# Nanobody design against a Parcubacteria nucleoside 2-deoxyribosyltransferase

The target is nucleoside 2-deoxyribosyltransferase from the Parcubacteria group.

Target sequence: MTYDYFVASRFRNKDFILPFVKQLREKGKTVYCFLETEPSQQYVGGLDADAEESMKQFEAITDYRNDPRVREIFETDMTALHASDTLVLLLPAGRSSHVEAGVAYGLDKKLVLVGEQKETESLYLIFNEVYNTADEFFNSI

Starting nanobody, numbered sequentially along the chain: QVQLVESGGALVQPGGSLRLSCAASGFTFKALLDRWYRQAPGKEREWVAGMNLLFGRISYEDSVKGRFTISRDDARNTVYLQMNSLKPEDTAVYYCNVLAERFYWGQGTQVTVSS

Computed backbone of the complex, before any changes:
């Protein structure tokens, strides 16, 4: 597999995601992070962009099925997911990352949940391991 | 160290043809996606063609479909873009892009289509 970890979350959670990814790489892991990809940076916003404004602009794309920008993001994320060993869902997370977790489960990938789960969700049984905090996760690896 | 080196850009007349090459070296991870992008002066960089090496799928931007062909020589670790029936609007710097464990970019090669 090309990636040890596929990090799934939402763009608005970038201040948590980026240190998490950095710490994985410091432990010698290969990591796919959607915030760092050229299609995401070009079409949604870069690492320095205002997350709320960038996501509002992306969500306003109405003819998304025919938009090459959206197609590139989709292909990049799905290709990387197939080439990954473990998906880590970082809460709080959005609809897209939950779809990615479902795809990872269907592909028989290992799934890890990190973050506080505030409400019961039956489909969270797809996760092989659950950690309340990033520190608990990093202590386990 | 990973290197992507584009070549083959030139000045050609409308209706002409060019073949761009992107020679890759130093990869320790398999390439997953090969892509060509282009950027015309004053415009945003745009995707032109892609080859998904994991699933074997090839795709093209609508304006180049039927005129451009992406291909790969695995023995030479080189990606090509055959450009036929060139138009002035194809004038741009063309970039090779590879996704492996991260994205890699070449330096670009200039294509100019002018009479």
């Amino acid at each position: 597999m090309t990636y040890d970890y596929f990090v799934a979350s939402r763009f608005r959670n970038k201040d948590f995601i980026l240190p998490f990814v950095k710490q994985l790489r410091e432990k010698g892991k290969t990591v796919y992070c959607f915030l760092e990809t050229e299609p995401s940076q070009q079409y949604v916003g870069g690492l320095d962009a205002d997350a709320e404004e960038s996501m509002k602009q992306f969500e306003a794309i109405t003819d998304y099925r025919n938009d090459p920008r959206v197609r590139e993001i989709f292909e990049t994320d799905m290709t990387a997911l197939h080439a990954s060993d473990t998906l880590v869902l970082l809460l709080p997370a959005g609809r897209s990352s939950h779809v990615e977790a479902g795809v990872a489960y269907g592909l028989d990938k290992k799934l890890v949940l990190v973050g506080e789960q505030k409400e019961t969700e039956s489909l969270y049984l797809i996760f092989n391991e659950v950690y309340n905090t990033a520190d608990e996760f990093f202590n386990s690896i | 160290q990973v290197q992507l080196v584009e070549s083959g850009g030139a000045l050609v007349q409308p209706g002409g043809s060019l073949r761009l090459s992107c020679a890759a070296s130093g990869f320790t991870f398999k390439a997953l996606l090969d892509r060509w992008y282009r950027q015309a002066p004053g415009k945003e960089r745009e995707w032109v063609a892609g080859m998904n090496l994991l699933f074997g799928r090839i795709s093209y931007e609508d304006s180049v479909k039927g005129r451009f062909t992406i291909s790969r020589d695995d023995a030479r670790n080189t990606v090509y873009l055959q450009m036929n029936s060139l138009k002035p609007e194809d004038t741009a710097v063309y970039y090779c892009n590879v996704l492996a464990e991260r994205f890699y970019w070449g330096q670009g090669t200039q294509v100019t289509v002018s009479s």

All structures and binding effects here are computed predictions, with no experimental measurements behind them.

## Design 1: L99Y and F103Y

Together, the CDR3 mutations L99Y and F103Y are expected to reduce affinity sharply. In the starting design, L99 grazes target Y3 and T76, while F103 packs against target T37, P39 and T76. The variant has no reliable pose. The added bulk or hydroxyl groups may fit poorly, but neither mutation can be singled out.

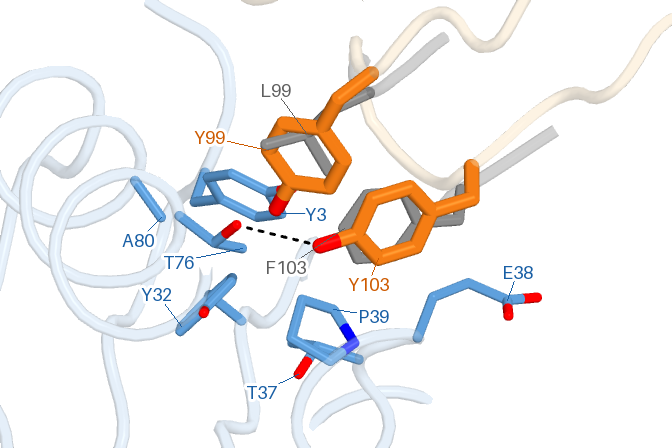
L99Y and F103Y near target Y3, T37, P39 and T76, with old side chains gray, new ones orange and target residues blue. Only one of the repeated predictions is pictured each time, with dashes for its possible hydrogen bonds; some don't hold up in repeat predictions, and the text doesn't count them.

## Design 2: L54H and E101D

L54H in CDR2 and E101D in CDR3 leave predicted affinity essentially unchanged, and the starting design stays ahead. H54 rests on target T79 and H82 just as leucine does. D101 keeps the negative charge and faint contacts with target T2 and Y3, also brushing V31. Binder F55 gains packing on target T79, to no evident benefit.

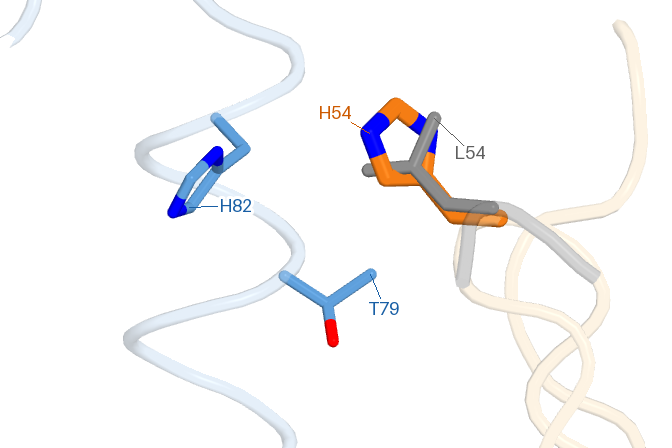
L54H beside target T79 and H82.

## Design 3: F55L and A100S

Combining F55L in CDR2 with A100S in CDR3 is computed to be unfavorable. L55 still packs on target H82, S100 keeps the backbone hydrogen bond to target Y3, and binder L54 gains contact with target A83. These contacts do not explain the decline, though an aromatic ring may suit H82 better than leucine does.

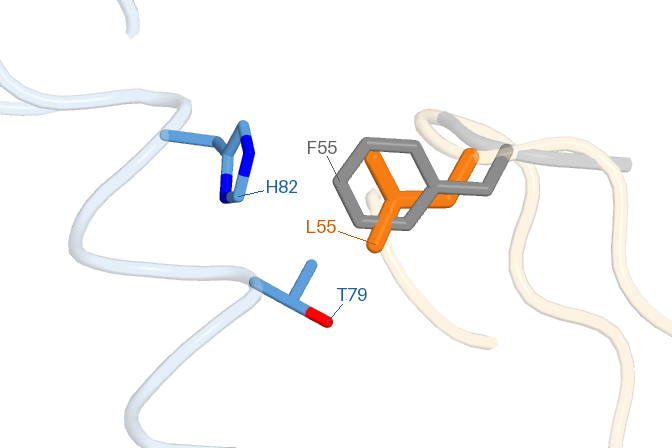
F55L with target T79 and H82.

## Design 4: F29I

A large reduction in affinity is expected from F29I in CDR1. F29 packs against target T2, whereas the isoleucine variant cannot be placed confidently. One small contact hardly accounts for this, so the ring may also support the shape of CDR1.

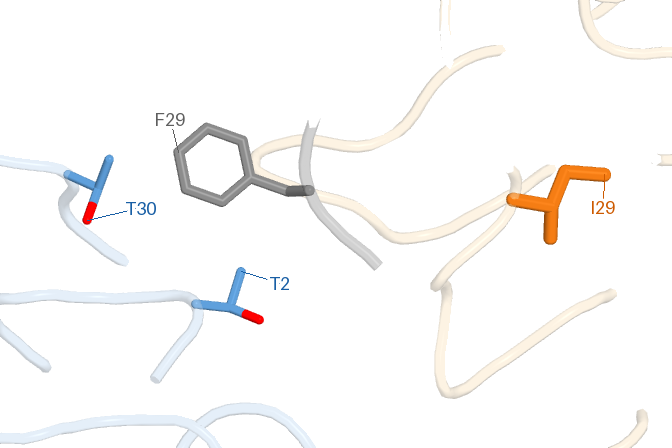
F29I near target T2 and T30, with the variant laid onto the earlier design's pose.

## Design 5: L54V and E101V

L54V with E101V is expected to enhance affinity, making this the best design so far. The shorter V54 keeps target T79 but loses H82, while neighboring binder F55 adds packing on target M78 and T79. Where E101 only skims target T2 and Y3, V101 packs against target T30.

Trading a poorly engaged charge for a nonpolar contact plausibly helps, although the two mutations cannot be separated. The gain comes despite binder R102 now lying near the like charge of target R25. Both valines are carried forward.

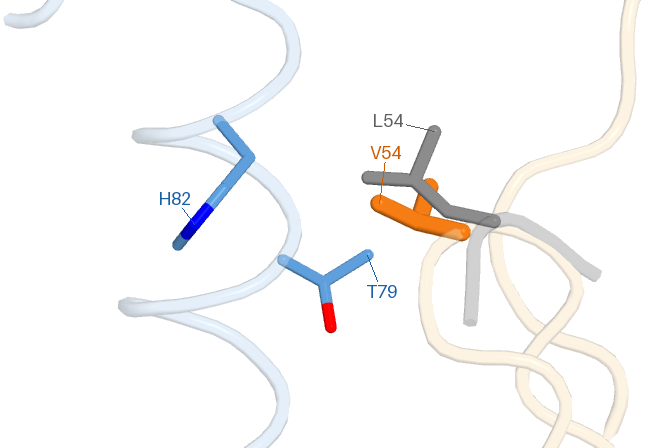
L54V next to target T79 and H82.

## Design 6: L33F

The CDR1 mutation L33F is computed to be strongly unfavorable. Both side chains pack on target E75, but the surroundings change. Binder R35 loses its salt bridge to E75 and its hydrogen bond to the backbone of target E72. Binder R57 pairs with E75 instead, and binder Y37 gains packing on target E38. The ring seems to disturb R35 without offering a polar contact of its own.

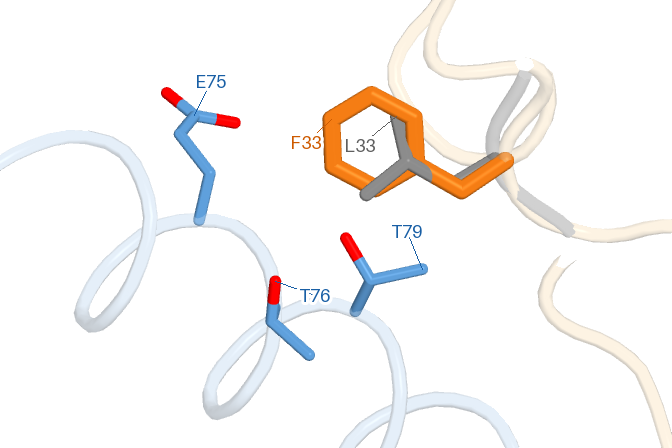
L33F among target E75, T76 and T79.

## Design 7: L32R and F55D

Affinity is expected to fall steeply with L32R in CDR1 and F55D in CDR2. In the best design so far, L32 sits against target T2, Y3 and A83, and F55 covers target M78, T79 and H82. The variant yields no dependable pose. Each mutation puts a charge where a hydrophobic side chain packs, so either could be responsible.

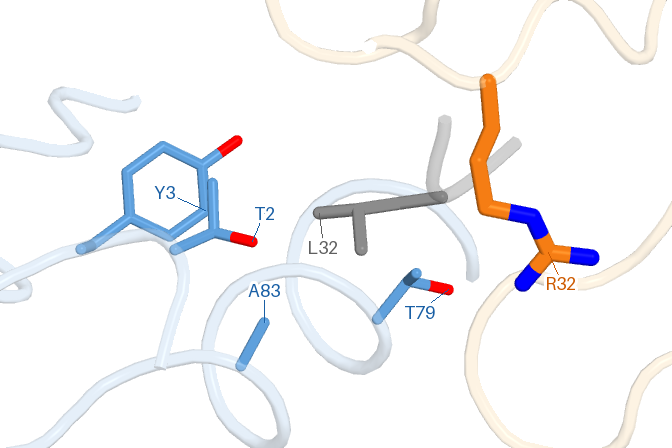
L32R near target T2, Y3, T79 and A83, with the variant overlaid on the earlier design's pose.

## Design 8: L33Y and R57S

L33Y in CDR1 with R57S in CDR2 is computed to be favorable, and both mutations join the best design so far. Y33 keeps leucine's packing on target E75 and also packs against and hydrogen-bonds to target E72. R57 has no stable target contact, and S57 only brushes E75.

Binder R35 gives up its E72 backbone bond and moves its salt bridge from E75 to E72. Binder L99 gains packing on target T79, while binder Y37 leaves E72. The contrast with L33F suggests that a hydroxyl suits this acidic patch, but removing R57 may also contribute.

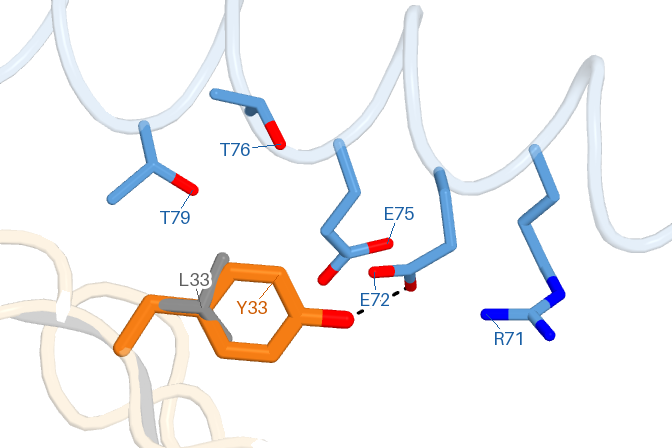
L33Y with target R71, E72, E75, T76 and T79.

## Design 9: S59K and A100I

S59K in CDR2 and A100I in CDR3 are together expected to reduce affinity greatly. S59 lightly touches target R71, whereas K59 forms a salt bridge with target E75. However, I100 only grazes target T2 and Y3, and the backbone hydrogen bond to Y3 passes from binder position 100 to V101.

Binder F29 regains target T2, but R35 loses its bond to target T76, and L99 and V101 lose their packing on target T79 and T30. The bulkier isoleucine may displace CDR3, at a cost the new salt bridge does not repay.

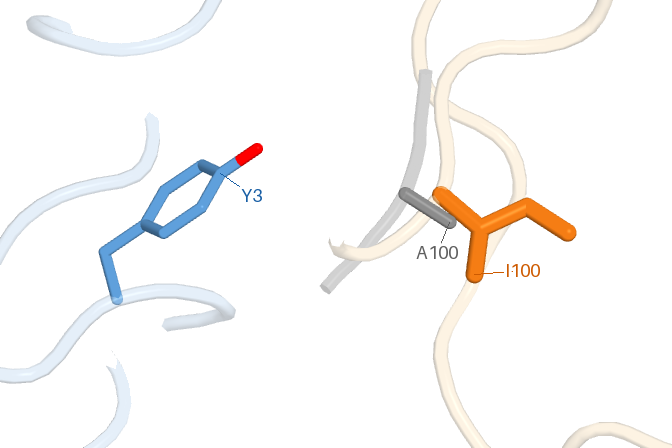
A100I beside target Y3.

## Design 10: Y33N and N52G

The pairing of Y33N in CDR1 and N52G in CDR2 is computed to be highly unfavorable. Y33 engages target E72 and E75, and N52 hydrogen-bonds to target E75 and T79. No trustworthy pose emerges for the variant. Asparagine lacks tyrosine's reach and glycine has no side chain, so both changes probably weaken the hold on this helix.

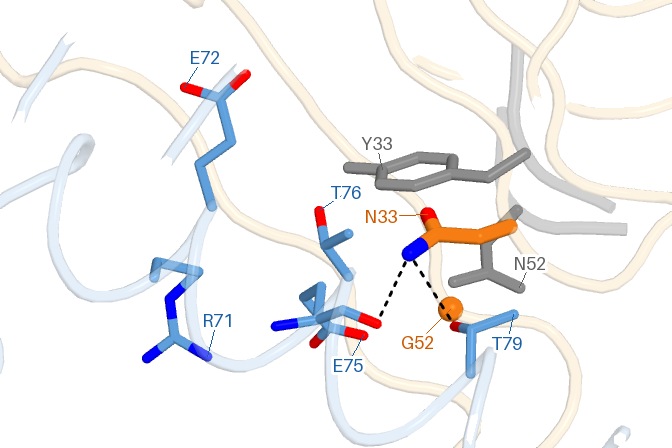
Y33N and N52G near target E72, E75 and T79.

## Design 11: F103L

On its own, F103L in CDR3 is expected to enhance affinity, and it is carried into the best design so far. F103 packs on target T37, P39 and T76, while L103 packs on T37 and E38. A smaller, more flexible hydrophobic side chain may fit this target loop more comfortably, even though it no longer packs on the helix.

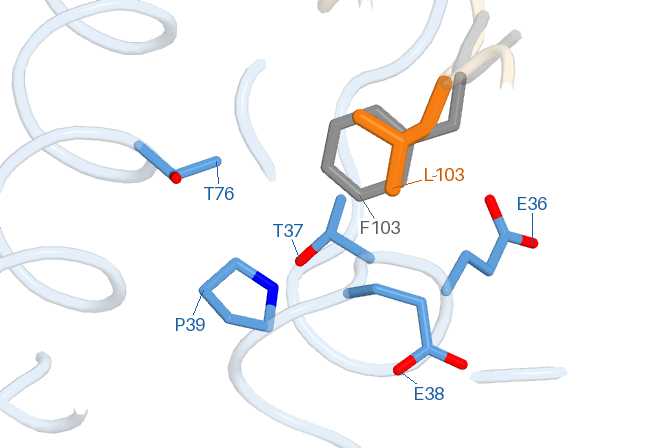
L103 replacing F103 near target T37, E38, P39 and T76.

## Design 12: L32S

L32S is computed to be very unfavorable. Leucine spans target T2, Y3 and A83, and with serine the binding pose becomes uncertain. As the only mutation, it shows that position 32 matters in the predictions, probably because a short polar side chain cannot fill the space between these residues.

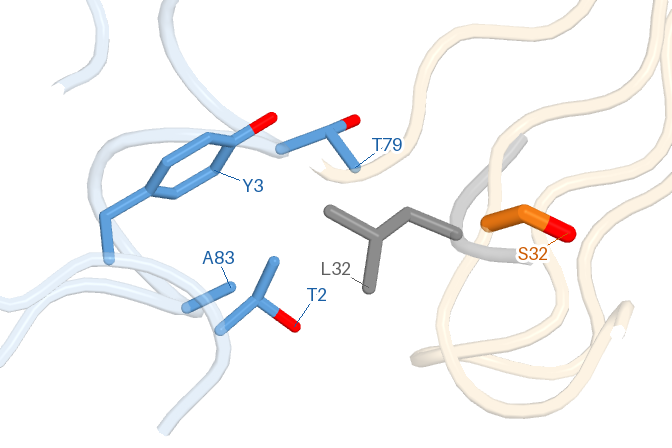
L32S near target T2, Y3, T79 and A83, with the variant superimposed on the earlier design's pose.

## Design 13: L32T and V101L

A major reduction in affinity is expected for L32T with V101L. Leucine's packing at position 32 gives way to glancing contacts with target Y3, T79 and A83, while L101 packs on target T30 as valine does. Binder Y33 leaves target E72 and hydrogen-bonds to E75, and binder N52 loses its own bond to E75. Given the L32S result, threonine is the likelier cause, though V101L is not tested alone.

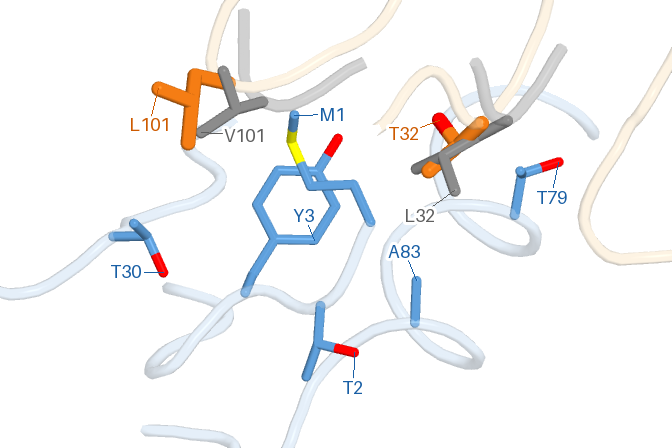
L32T and V101L with target T2, Y3, T30, T79 and A83.

## Design 14: N52D

Predicted affinity drops sharply with N52D in CDR2. N52 hydrogen-bonds to target E75 and T79, but the aspartate variant has no convincing pose. Although similar in size, aspartate lacks the amide's hydrogen-bond donor and would put a negative charge beside E75, which likely explains the loss.

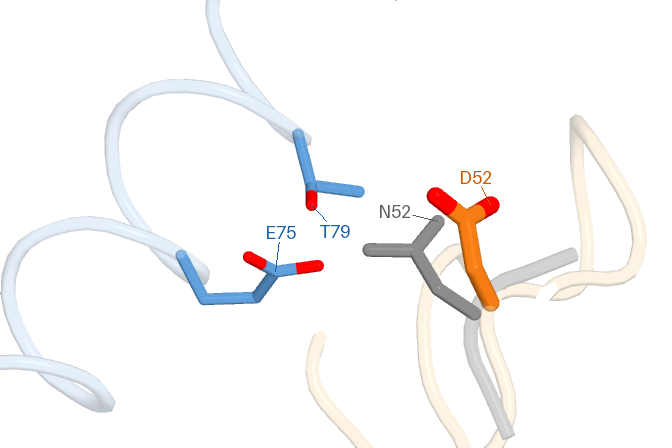
N52D near target E75 and T79, with the variant placed on the earlier design's pose.

## Design 15: R35L and F55E

R35L in CDR1 with F55E in CDR2 is computed to be severely unfavorable. R35 forms a salt bridge with target E72 and a hydrogen bond to T76, neither of which a leucine side chain can make. Glutamate replaces the ring lying on target M78, T79 and H82 and adds charge near an acidic surface. The variant's pose is unresolved, and both mutations could contribute.

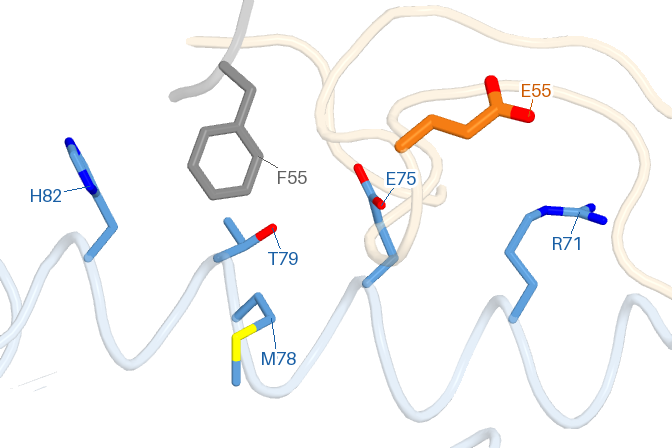
F55E near target E75, M78, T79 and H82, with the variant overlaid on the earlier design's pose.

## Design 16: R35L and L99Y

Introducing R35L and L99Y together is expected to reduce affinity substantially. Before mutation, R35 bonds to target E72 and T76, and L99 packs on target T76 and T79. The variant has no reliable pose, possibly from lost polar contacts, crowding by tyrosine, or both. Each mutation also appears in another design that fares poorly, but never alone.

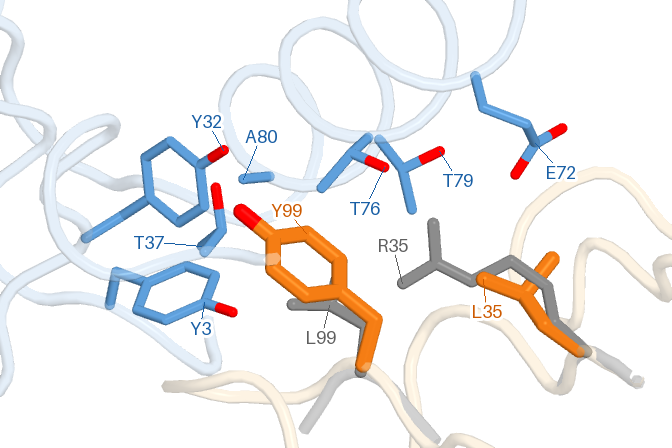
R35L and L99Y near target E72, T76 and T79, with the variant laid onto the earlier design's pose.

## The best design overall

Design 11 is the best overall, carrying L33Y, L54V, R57S, E101V and F103L. Its interface is modelled with confidence, and its predicted affinity is far better than that of the starting nanobody.

Final sequence: QVQLVESGGALVQPGGSLRLSCAASGFTFKALYDRWYRQAPGKEREWVAGMNLVFGSISYEDSVKGRFTISRDDARNTVYLQMNSLKPEDTAVYYCNVLAVRLYWGQGTQVTVSS

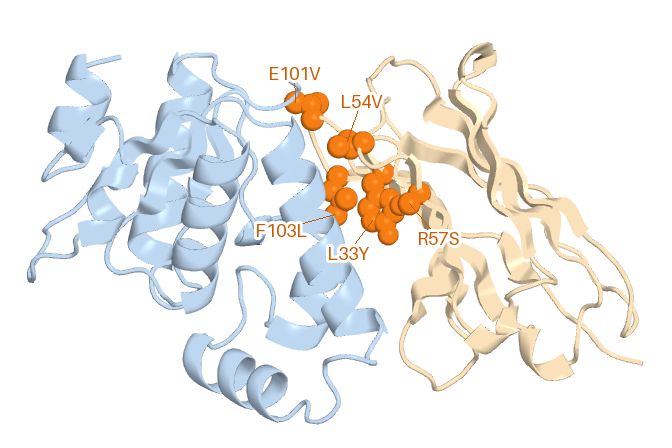
The whole final complex, with the target pale blue, the binder pale orange and the side chains that differ from the start shown as orange spheres.

## What this target wants from a binder

Against the target helix carrying E72, E75, T76 and T79, the predictions favor hydrogen-bond donors and a well-placed positive charge. Binder Y33 and R35 engage E72, R35 also bonds to T76, and N52 links E75 and T79. Framework W47 adds packing and a hydrogen bond at E72.

Around this polar center, they favor hydrophobic side chains of suitable size. Binder L32 fits against target T2, Y3 and A83, V54 and F55 cover the T79 and H82 region, and L99 rests on T76 and T79. Binder V101 meets target T30, and leucine is preferred to phenylalanine at position 103, beside target T37 and E38. Binder A100 and R45 add hydrogen bonds involving backbone atoms at target Y3 and Q42, and W105 packs on target E38.

Single mutations argue against isoleucine at binder position 29, serine at 32, aspartate at 52, and phenylalanine at 33 while R57 is present. Paired mutations suggest, less firmly, avoiding charge at 32 or 55, larger side chains at 99 or 100, and the loss of R35. The predictions favor keeping the existing hydrogen bonds and packing intact over gaining a salt bridge at their expense.